# Tuning a minibinder against a frataxin-like protein from Holospora

Target sequence: MFAEFAQILLDEIFSRIHAFESILSWDINERSGVLEVKIPAVPSVYLIHQHNTLEQIWLSSPLSGGWHFTFDASSNTWYDTRKKYPFFLMLFSEFKPHIPKSLWIDSLLKEHKVSV

Starting binder, 67 residues: MLEKYFSPREQRFFRLLEKIIELLEKLFSGEISELEFYQKVEKEMNKSGMISMQLFIIIQDIVEKNQ

Modelled complex:
Amino acid sequence: MFAEFAQILLDEIFSRIHAFESILSWDINERSGVLEVKIPAVPSVYLIHQHNTLEQIWLSSPLSGGWHFTFDASSNTWYDTRKKYPFFLMLFSEFKPHIPKSLWIDSLLKEHKVSV
Amino acid sequence: MLEKYFSPREQRFFRLLEKIIELLEKLFSGEISELEFYQKVEKEMNKSGMISMQLFIIIQDIVEKNQ
Repeated sequence: MFAEFAQILLDEIFSRIHAFESILSWDINERSGVLEVKIPAVPSVYLIHQHNTLEQIWLSSPLSGGWHFTFDASSNTWYDTRKKYPFFLMLFSEFKPHIPKSLWIDSLLKEHKVSV
Repeated sequence: MLEKYFSPREQRFFRLLEKIIELLEKLFSGEISELEFYQKVEKEMNKSGMISMQLFIIIQDIVEKNQ
């Protein structure tokens, strides 16, 4: 079901970046079928929303423009409609310059509850 | 082996890392393209239930530095 998988995607994105509101002063707004992410150093916003008629996730990036993603049930992955670029790779590669390296390892270990 | 020392979630994470290392080897040997590599990585993360921004960022850094 598109709507169910689309909501799972929006919730997954939110849960991965939610901590950055307090840590990095990101402004993250979630409402029905829409997720908006404002990164302080970026002049505009990321807008991610459901397109129910086409059954796609639409993403507006201030850096790379518009993206349309479709869900592939066999791989459980969202791919862009043009080059089949996978969703999280696209989004997180654009977020990478804004995440201090000091947070990369420590956050990863805590996220997966690996004792050190 | 891993069951002795790590939780089920930690065990899933380590198995995911093993798969990613195998994919990196295929990428650097030229067996698969960069697009194929990232498609397979994200597929593995989605199937394991372990989407991780930090892991994606680390992987991307490794790939960029080895081009």

The site on this frataxin-like protein combines a largely hydrophobic helical surface (Phe20, Phe88, Leu89, Phe92, Trp104, Leu108) with neighboring strand and loop residues from Ser75 to Pro86. The binder's second helix lies along the strand and loop, its third covers the helical surface, and its first reaches the target's C-terminal end.

All structures and outcomes here are computed predictions, untested by experiment. Each step alters the parent, meaning the best design so far. Substitutions are always in the binder, and the residues they contact are the target's.

## Step 1: serine 52 to isoleucine

Ser52, in the loop before the third helix, only grazes Phe92, Leu108, Glu111 and His112. In the prediction, isoleucine neither helps nor hurts binding, so the parent stays. It merely brushes Leu108 and His112, so the added hydrophobic bulk probably finds little to bury against.

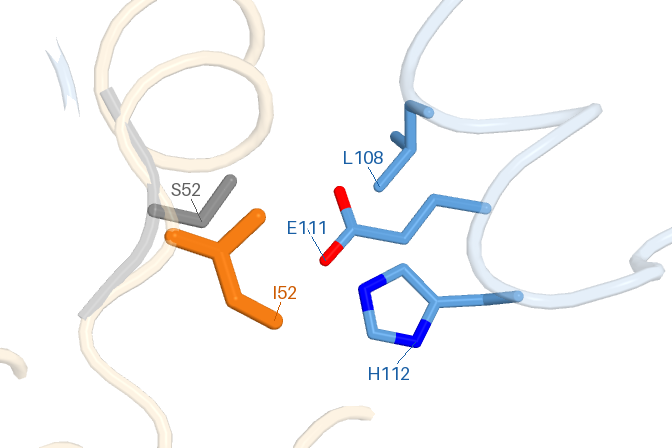
Serine 52 to isoleucine near target Leu108, Glu111 and His112, with the old side chain gray, the new one orange and target residues blue. Only one of the repeated predictions is pictured each time, with dashes for its possible hydrogen bonds; the description keeps to bonds found in a majority of the models.

## Step 2: isoleucine 57 to glutamate

Ile57, on the third helix, rests against Lys96 and Trp104. With glutamate present, the binder's hold is predicted to loosen drastically, and the substitution is dropped. No reliable bound structure emerges. A plausible reason is that burying a carboxylate beside Trp104 costs more than the nearby lysine can repay.

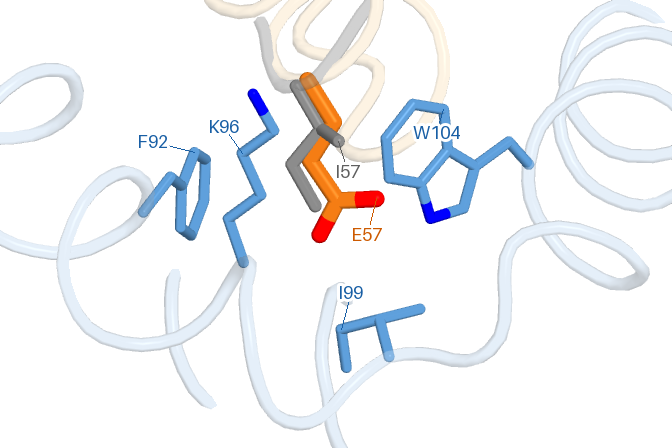
Isoleucine 57 to glutamate, overlaid on the parent's pose, with target Phe92, Lys96, Ile99 and Trp104.

## Step 3: glutamine 54 to phenylalanine

Gln54, also on the third helix, lies against Trp104, Ser107 and Leu108. Phenylalanine is modeled here, and it appears to enhance binding greatly, making this the new parent. The ring keeps those contacts and adds Phe20, Ile99 and Glu111, while its backbone hydrogen-bonds to Glu111. It likely fills a hydrophobic pocket that the polar amide suited poorly.

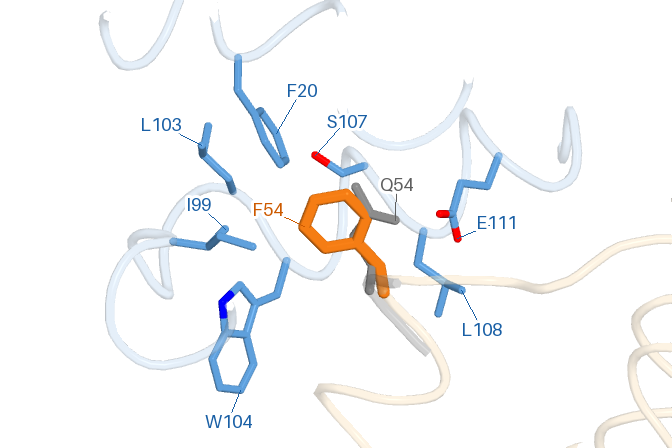
Glutamine 54 to phenylalanine among target Phe20, Ile99, Trp104 and Leu108.

## Step 4: isoleucine 51 to leucine

The loop residue Ile51 touches Glu12, Phe88 and Phe92, and its backbone hydrogen-bonds to Glu12 and Arg16. The leucine variant's predicted affinity comes out behind the parent's, and it is discarded. Only the Phe88 contact and the Arg16 bond survive. Since the two side chains are isomers, shape is the likely issue.

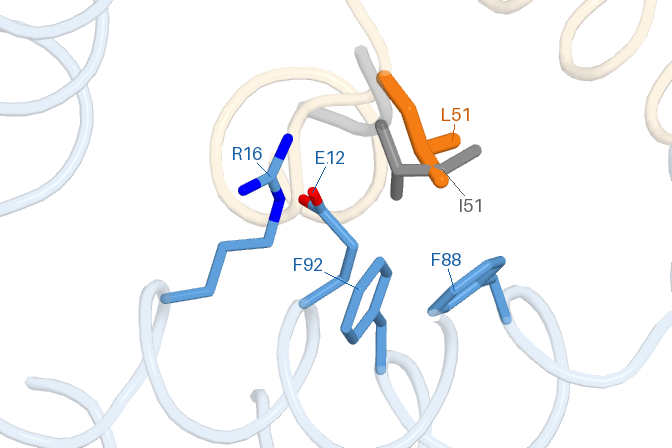
Isoleucine 51 to leucine with target Glu12, Arg16, Phe88 and Phe92.

## Step 5: lysine 43 to glutamate

Lys43, on the second helix, touches only Ser75. With glutamate, the binder is expected to bind more tightly, and this becomes the parent. Glu43 keeps Ser75 and also meets Tyr79, hydrogen-bonding to it, while binder Glu42 regains a bond to the Phe87 backbone. A carboxylate is a good acceptor for a tyrosine hydroxyl, which may explain the gain.

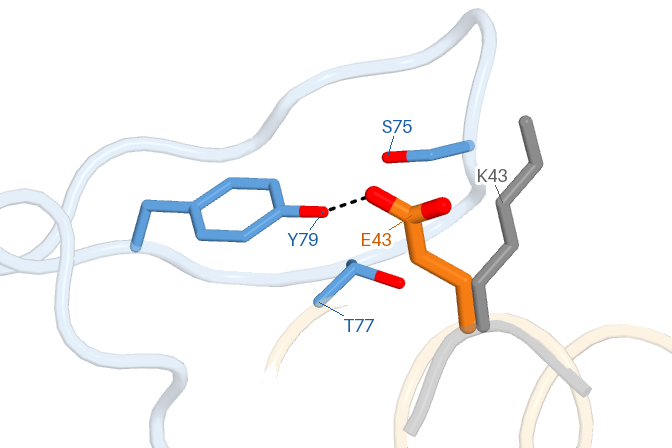
Lysine 43 to glutamate beside target Ser75, Thr77 and Tyr79.

## Step 6: leucine 55 to lysine

Leu55, on the third helix, sits against Leu108. Under lysine, predicted affinity goes down steeply, so leucine stays. The variant has no dependable pose to inspect, but the charge presumably disrupts a hydrophobic contact right beside the pocket holding binder Phe54.

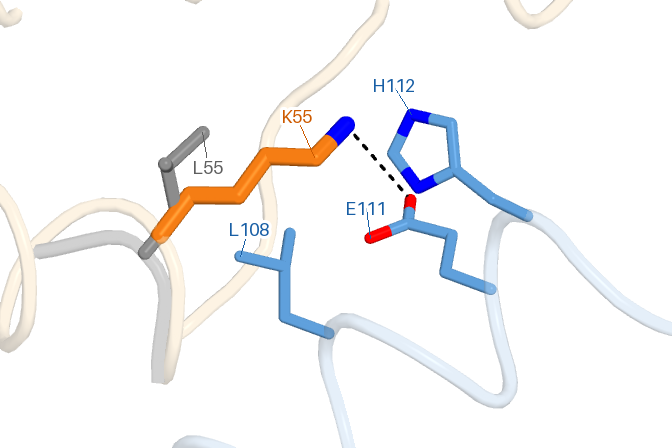
Leucine 55 to lysine near target Leu108, Glu111 and His112.

## Step 7: leucine 35 to tyrosine and glutamate 64 to asparagine

Leu35, on the second helix, contacts Tyr85, and Glu64, on the third, forms a salt bridge with Lys96. Evaluated together, the substitutions badly hurt predicted binding, and neither is kept. The model cannot place this variant with confidence. Crowding at Tyr85 or loss of the charge pair could be responsible, and this step cannot separate them.

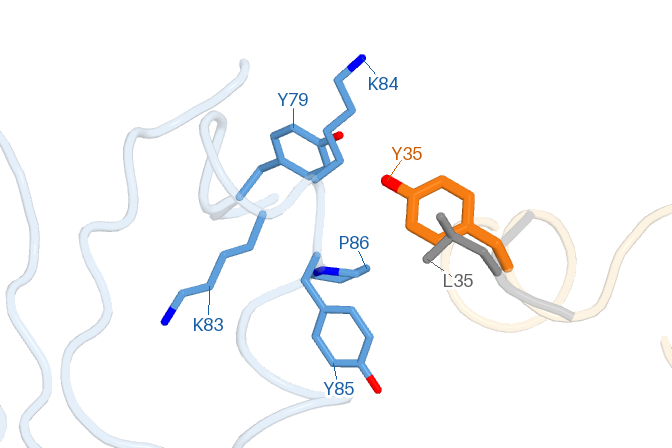
Leucine 35 to tyrosine near target Lys84, Tyr85 and Pro86.

## Step 8: tyrosine 38 to phenylalanine and glutamine 39 to phenylalanine

On the second helix, Tyr38 touches Leu89, while Gln39 touches Tyr79 and Pro86 and hydrogen-bonds to the Lys84 backbone. With both phenylalanines, the modeled hold loosens greatly, and the pair is rejected.

Phe38 still meets Leu89. Phe39 spreads over Tyr79, Lys84, Tyr85 and Pro86 but cannot make the hydrogen bond. Binder Glu42 trades its bond to the Leu89 backbone for one to Trp78, and binder Glu43 loses its bond to Tyr79. Disturbing this polar network may be the cost, though neither substitution is tested alone.

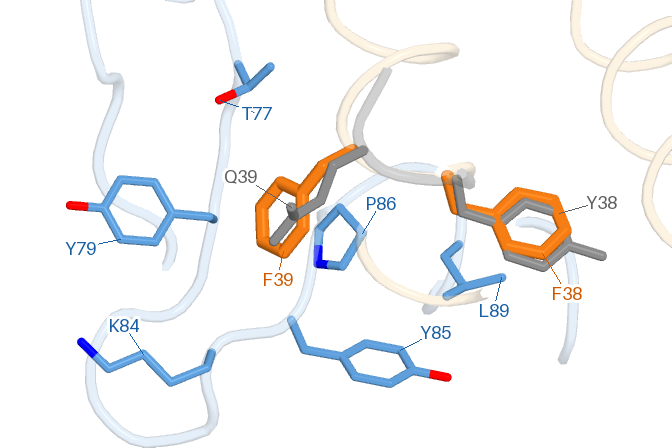
Tyrosine 38 and glutamine 39, each to phenylalanine, with target Tyr79, Lys84, Tyr85, Pro86 and Leu89.

## Step 9: glutamate 43 to phenylalanine

Glu43 contacts Ser75 and hydrogen-bonds to Tyr79. Phenylalanine appears to impair modeled binding severely, so glutamate remains. The ring touches only Ser75, as the original lysine did, which supports the idea that the bond to Tyr79 is what makes glutamate useful.

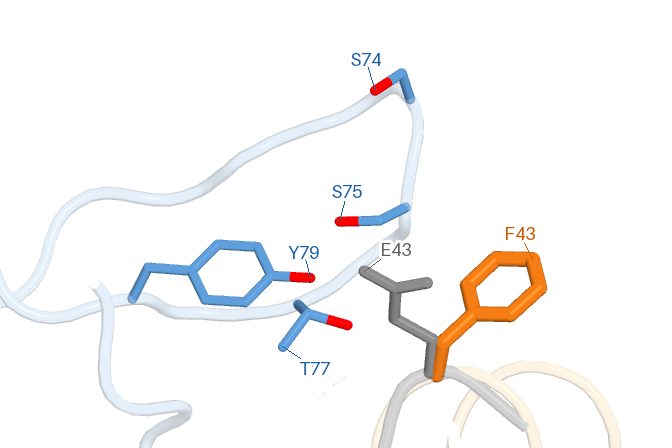
Glutamate 43 to phenylalanine beside target Ser75, Thr77 and Tyr79.

## Step 10: tyrosine 38 to histidine

Tyr38, which leans on Leu89, now changes alone. The histidine variant falls behind the parent in predicted affinity and is set aside. His38 still reaches Leu89, but a smaller, more polar ring is probably a poorer cover for that leucine.

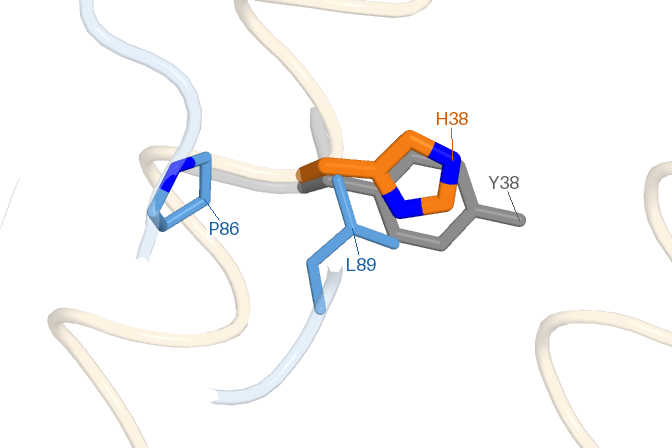
Tyrosine 38 to histidine with target Pro86 and Leu89.

## Step 11: leucine 35 to lysine

Leu35 rests on the ring of Tyr85. With lysine, the binder is predicted to bind far more loosely, and the parent stands. Lys35 gives up Tyr85 for a hydrogen bond to the Lys83 backbone. That seems a poor exchange for hydrophobic packing, and it brings a positive charge toward a loop already carrying Lys83 and Lys84.

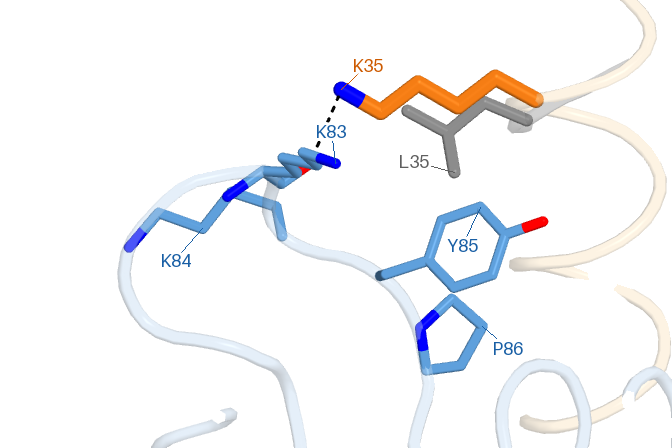
Leucine 35 to lysine beside target Lys83, Lys84, Tyr85 and Pro86.

## Step 12: glutamate 43 to asparagine and phenylalanine 54 to tyrosine

Glu43 bonds to Tyr79, and Phe54 sits among Phe20, Trp104, Ser107 and Leu108. Under this pair, computed affinity goes down, and neither substitution carries forward. The shorter Asn43 loses Tyr79 and only skims Ser75 and Thr77. Tyr54 keeps the pocket contacts and also touches Ile99. The lost bond fits steps 5 and 9, but a hydroxyl in the pocket could also contribute.

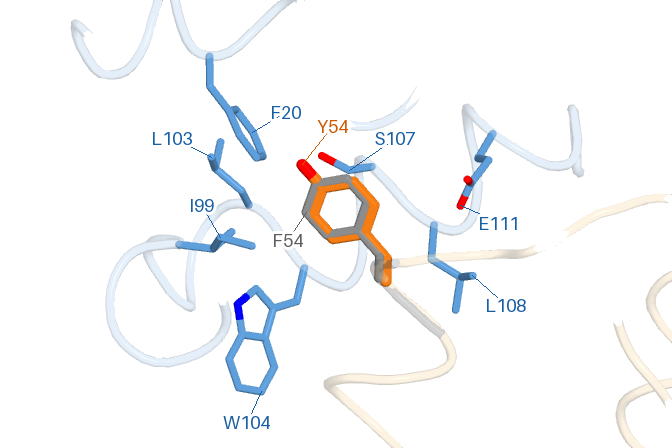
Phenylalanine 54 to tyrosine among target Phe20, Ile99, Trp104 and Leu108.

## Step 13: phenylalanine 13 to tryptophan

Phe13, on the first helix, contacts Leu108, His112 and Val114. Tryptophan hurts predicted binding and is not kept. It adds a hydrogen bond to His112 but loses Val114, while binder Met50 slips off His112 and binder Ile51 off Phe92. The larger ring may be unsettling the neighboring binder loop.

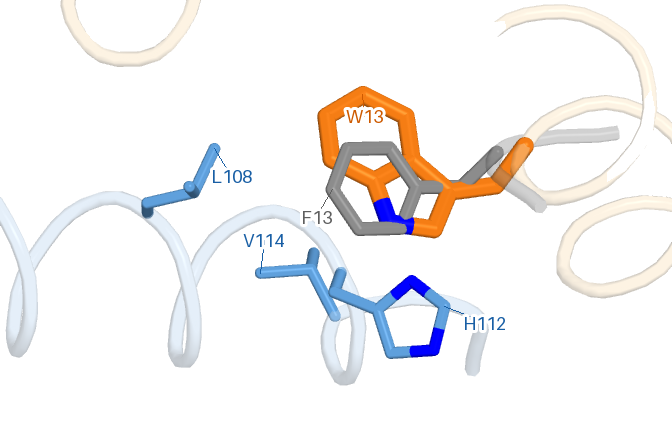
Phenylalanine 13 to tryptophan with target Leu108, His112 and Val114.

## Step 14: phenylalanine 14 to methionine and glutamate 42 to aspartate

Phe14, on the first helix, just grazes Val114. Glu42, on the second, touches Thr77, Pro86 and Phe88 and hydrogen-bonds to the backbone of Phe87, Phe88 and Leu89. With both substitutions present, the hold is expected to loosen sharply, so the parent is unchanged.

Met14 makes no lasting contact. Asp42 keeps Thr77 and Pro86 but loses all those backbone bonds. They lie at the start of a target helix, where free NH groups favor a carboxylate, and aspartate is probably too short to reach. Met14 may share the blame.

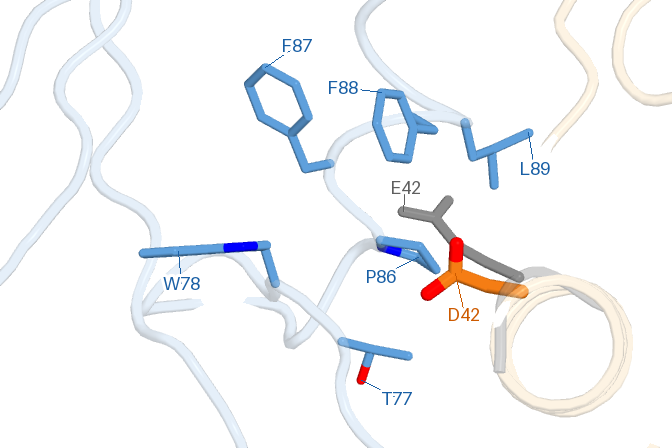
Glutamate 42 to aspartate with target Thr77, Pro86, Phe87, Phe88 and Leu89.

## Step 15: phenylalanine 13 to tryptophan and glutamate 42 to glutamine

Phe13 lies against Leu108, His112 and Val114, and Glu42 caps the target helix beginning at Phe87. Modeled together, the substitutions appear to impair binding heavily and are dropped. Trp13 again loses Val114, and Gln42 keeps only the backbone bond to Phe88. Tryptophan alone costs less in step 13, suggesting that position 42 needs glutamate's charge as well as its length.

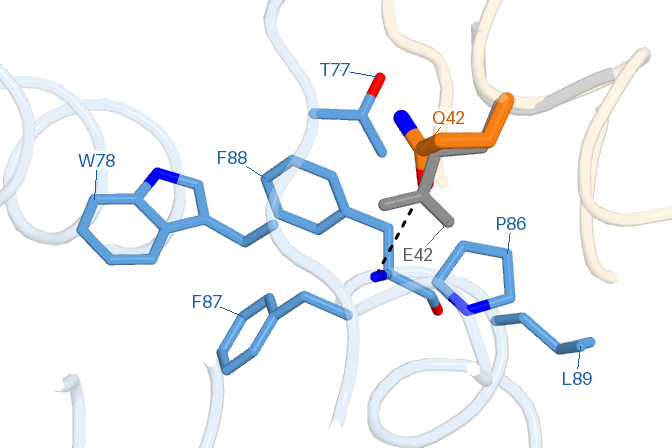
Glutamate 42 to glutamine with target Thr77, Pro86, Phe87, Phe88 and Leu89.

## Step 16: isoleucine 51 to phenylalanine and phenylalanine 54 to glutamine

Ile51 touches Glu12, Phe88 and Phe92, and Phe54 occupies the pocket between Phe20 and Trp104. This variant's predicted affinity comes out far behind, and it is rejected. Phe51 keeps both aromatic partners but loses Glu12, and Gln54 no longer reaches Phe20. Undoing step 3 could account for much of the loss, leaving the effect of Phe51 unclear.

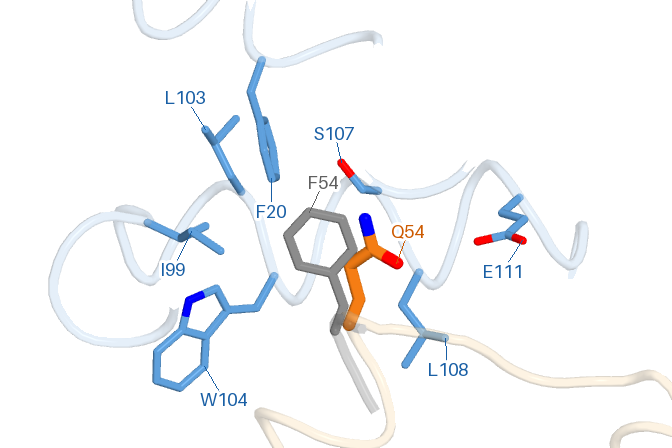
Phenylalanine 54 to glutamine among target Phe20, Ile99, Trp104 and Leu108.

## Step 17: lysine 65 to aspartate

Lys65, near the end of the third helix, sits close to the like charge of Lys101. With aspartate, the binder is predicted to bind about as before, and the parent is retained. Asp65 finds no stable partner, so the apparent repulsion at this edge probably matters little.

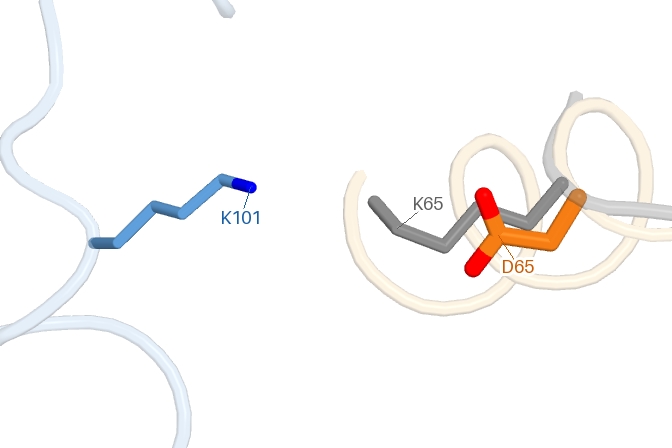
Lysine 65 to aspartate near target Lys101.

## Step 18: tyrosine 38 to tryptophan and isoleucine 57 to alanine

Tyr38 contacts Leu89, and in the current parent Ile57 contacts Phe92, Lys96, Ile99 and Trp104. Under the two substitutions, predicted affinity goes up, and both are kept.

Trp38 still meets Leu89, while Ala57 retains only Lys96 and Trp104, and binder Glu64 loses its salt bridge to Lys96. The contacts do not explain the gain. The larger ring may cover Leu89 better, or alanine may let the third helix settle, but neither can be credited alone.

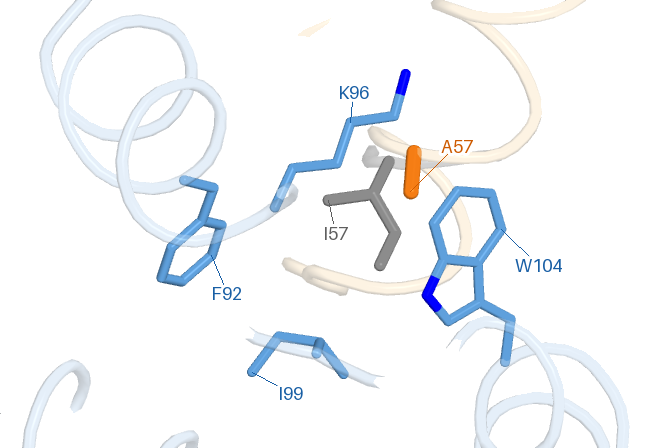
Isoleucine 57 to alanine with target Phe92, Lys96, Ile99 and Trp104.

## What this target wants from a binder

The best design overall comes from step 18: MLEKYFSPREQRFFRLLEKIIELLEKLFSGEISELEFWQKVEEEMNKSGMISMFLFAIIQDIVEKNQ

It carries Trp38, Glu43, Phe54 and Ala57. Its modeled interface is confident, and it is predicted to bind far better than the starting binder.

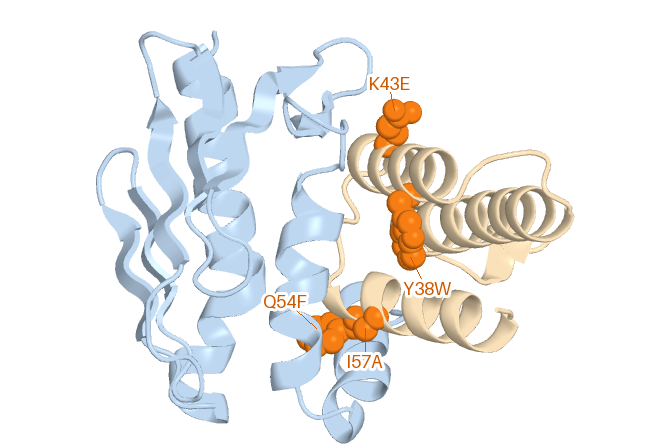
The final complex, with the target pale blue, the binder pale orange and side chains that differ from the start as orange spheres.

On the target's helical surface, the predictions favor hydrophobic side chains of the right shape. Binder Phe54 fills the pocket lined by Phe20, Ile99, Trp104 and Leu108, supported by binder Leu55, Ile51 and Phe13. Position 57 accepts isoleucine or, alongside Trp38, alanine.

Along the second helix, they favor glutamate at 42 to cap the target helix and glutamate at 43 to bond with Tyr79. They also favor leucine at 35 against Tyr85, a large aromatic at 38 over Leu89 and, less certainly, glutamine at 39.

They disfavor lysine at 35 or 55, glutamate at 57, leucine at 51, tryptophan at 13, and replacements that give up the hydrogen bonds of 42 or 43. The substitutions tried at 52 and 65, where contact is marginal, make little predicted difference.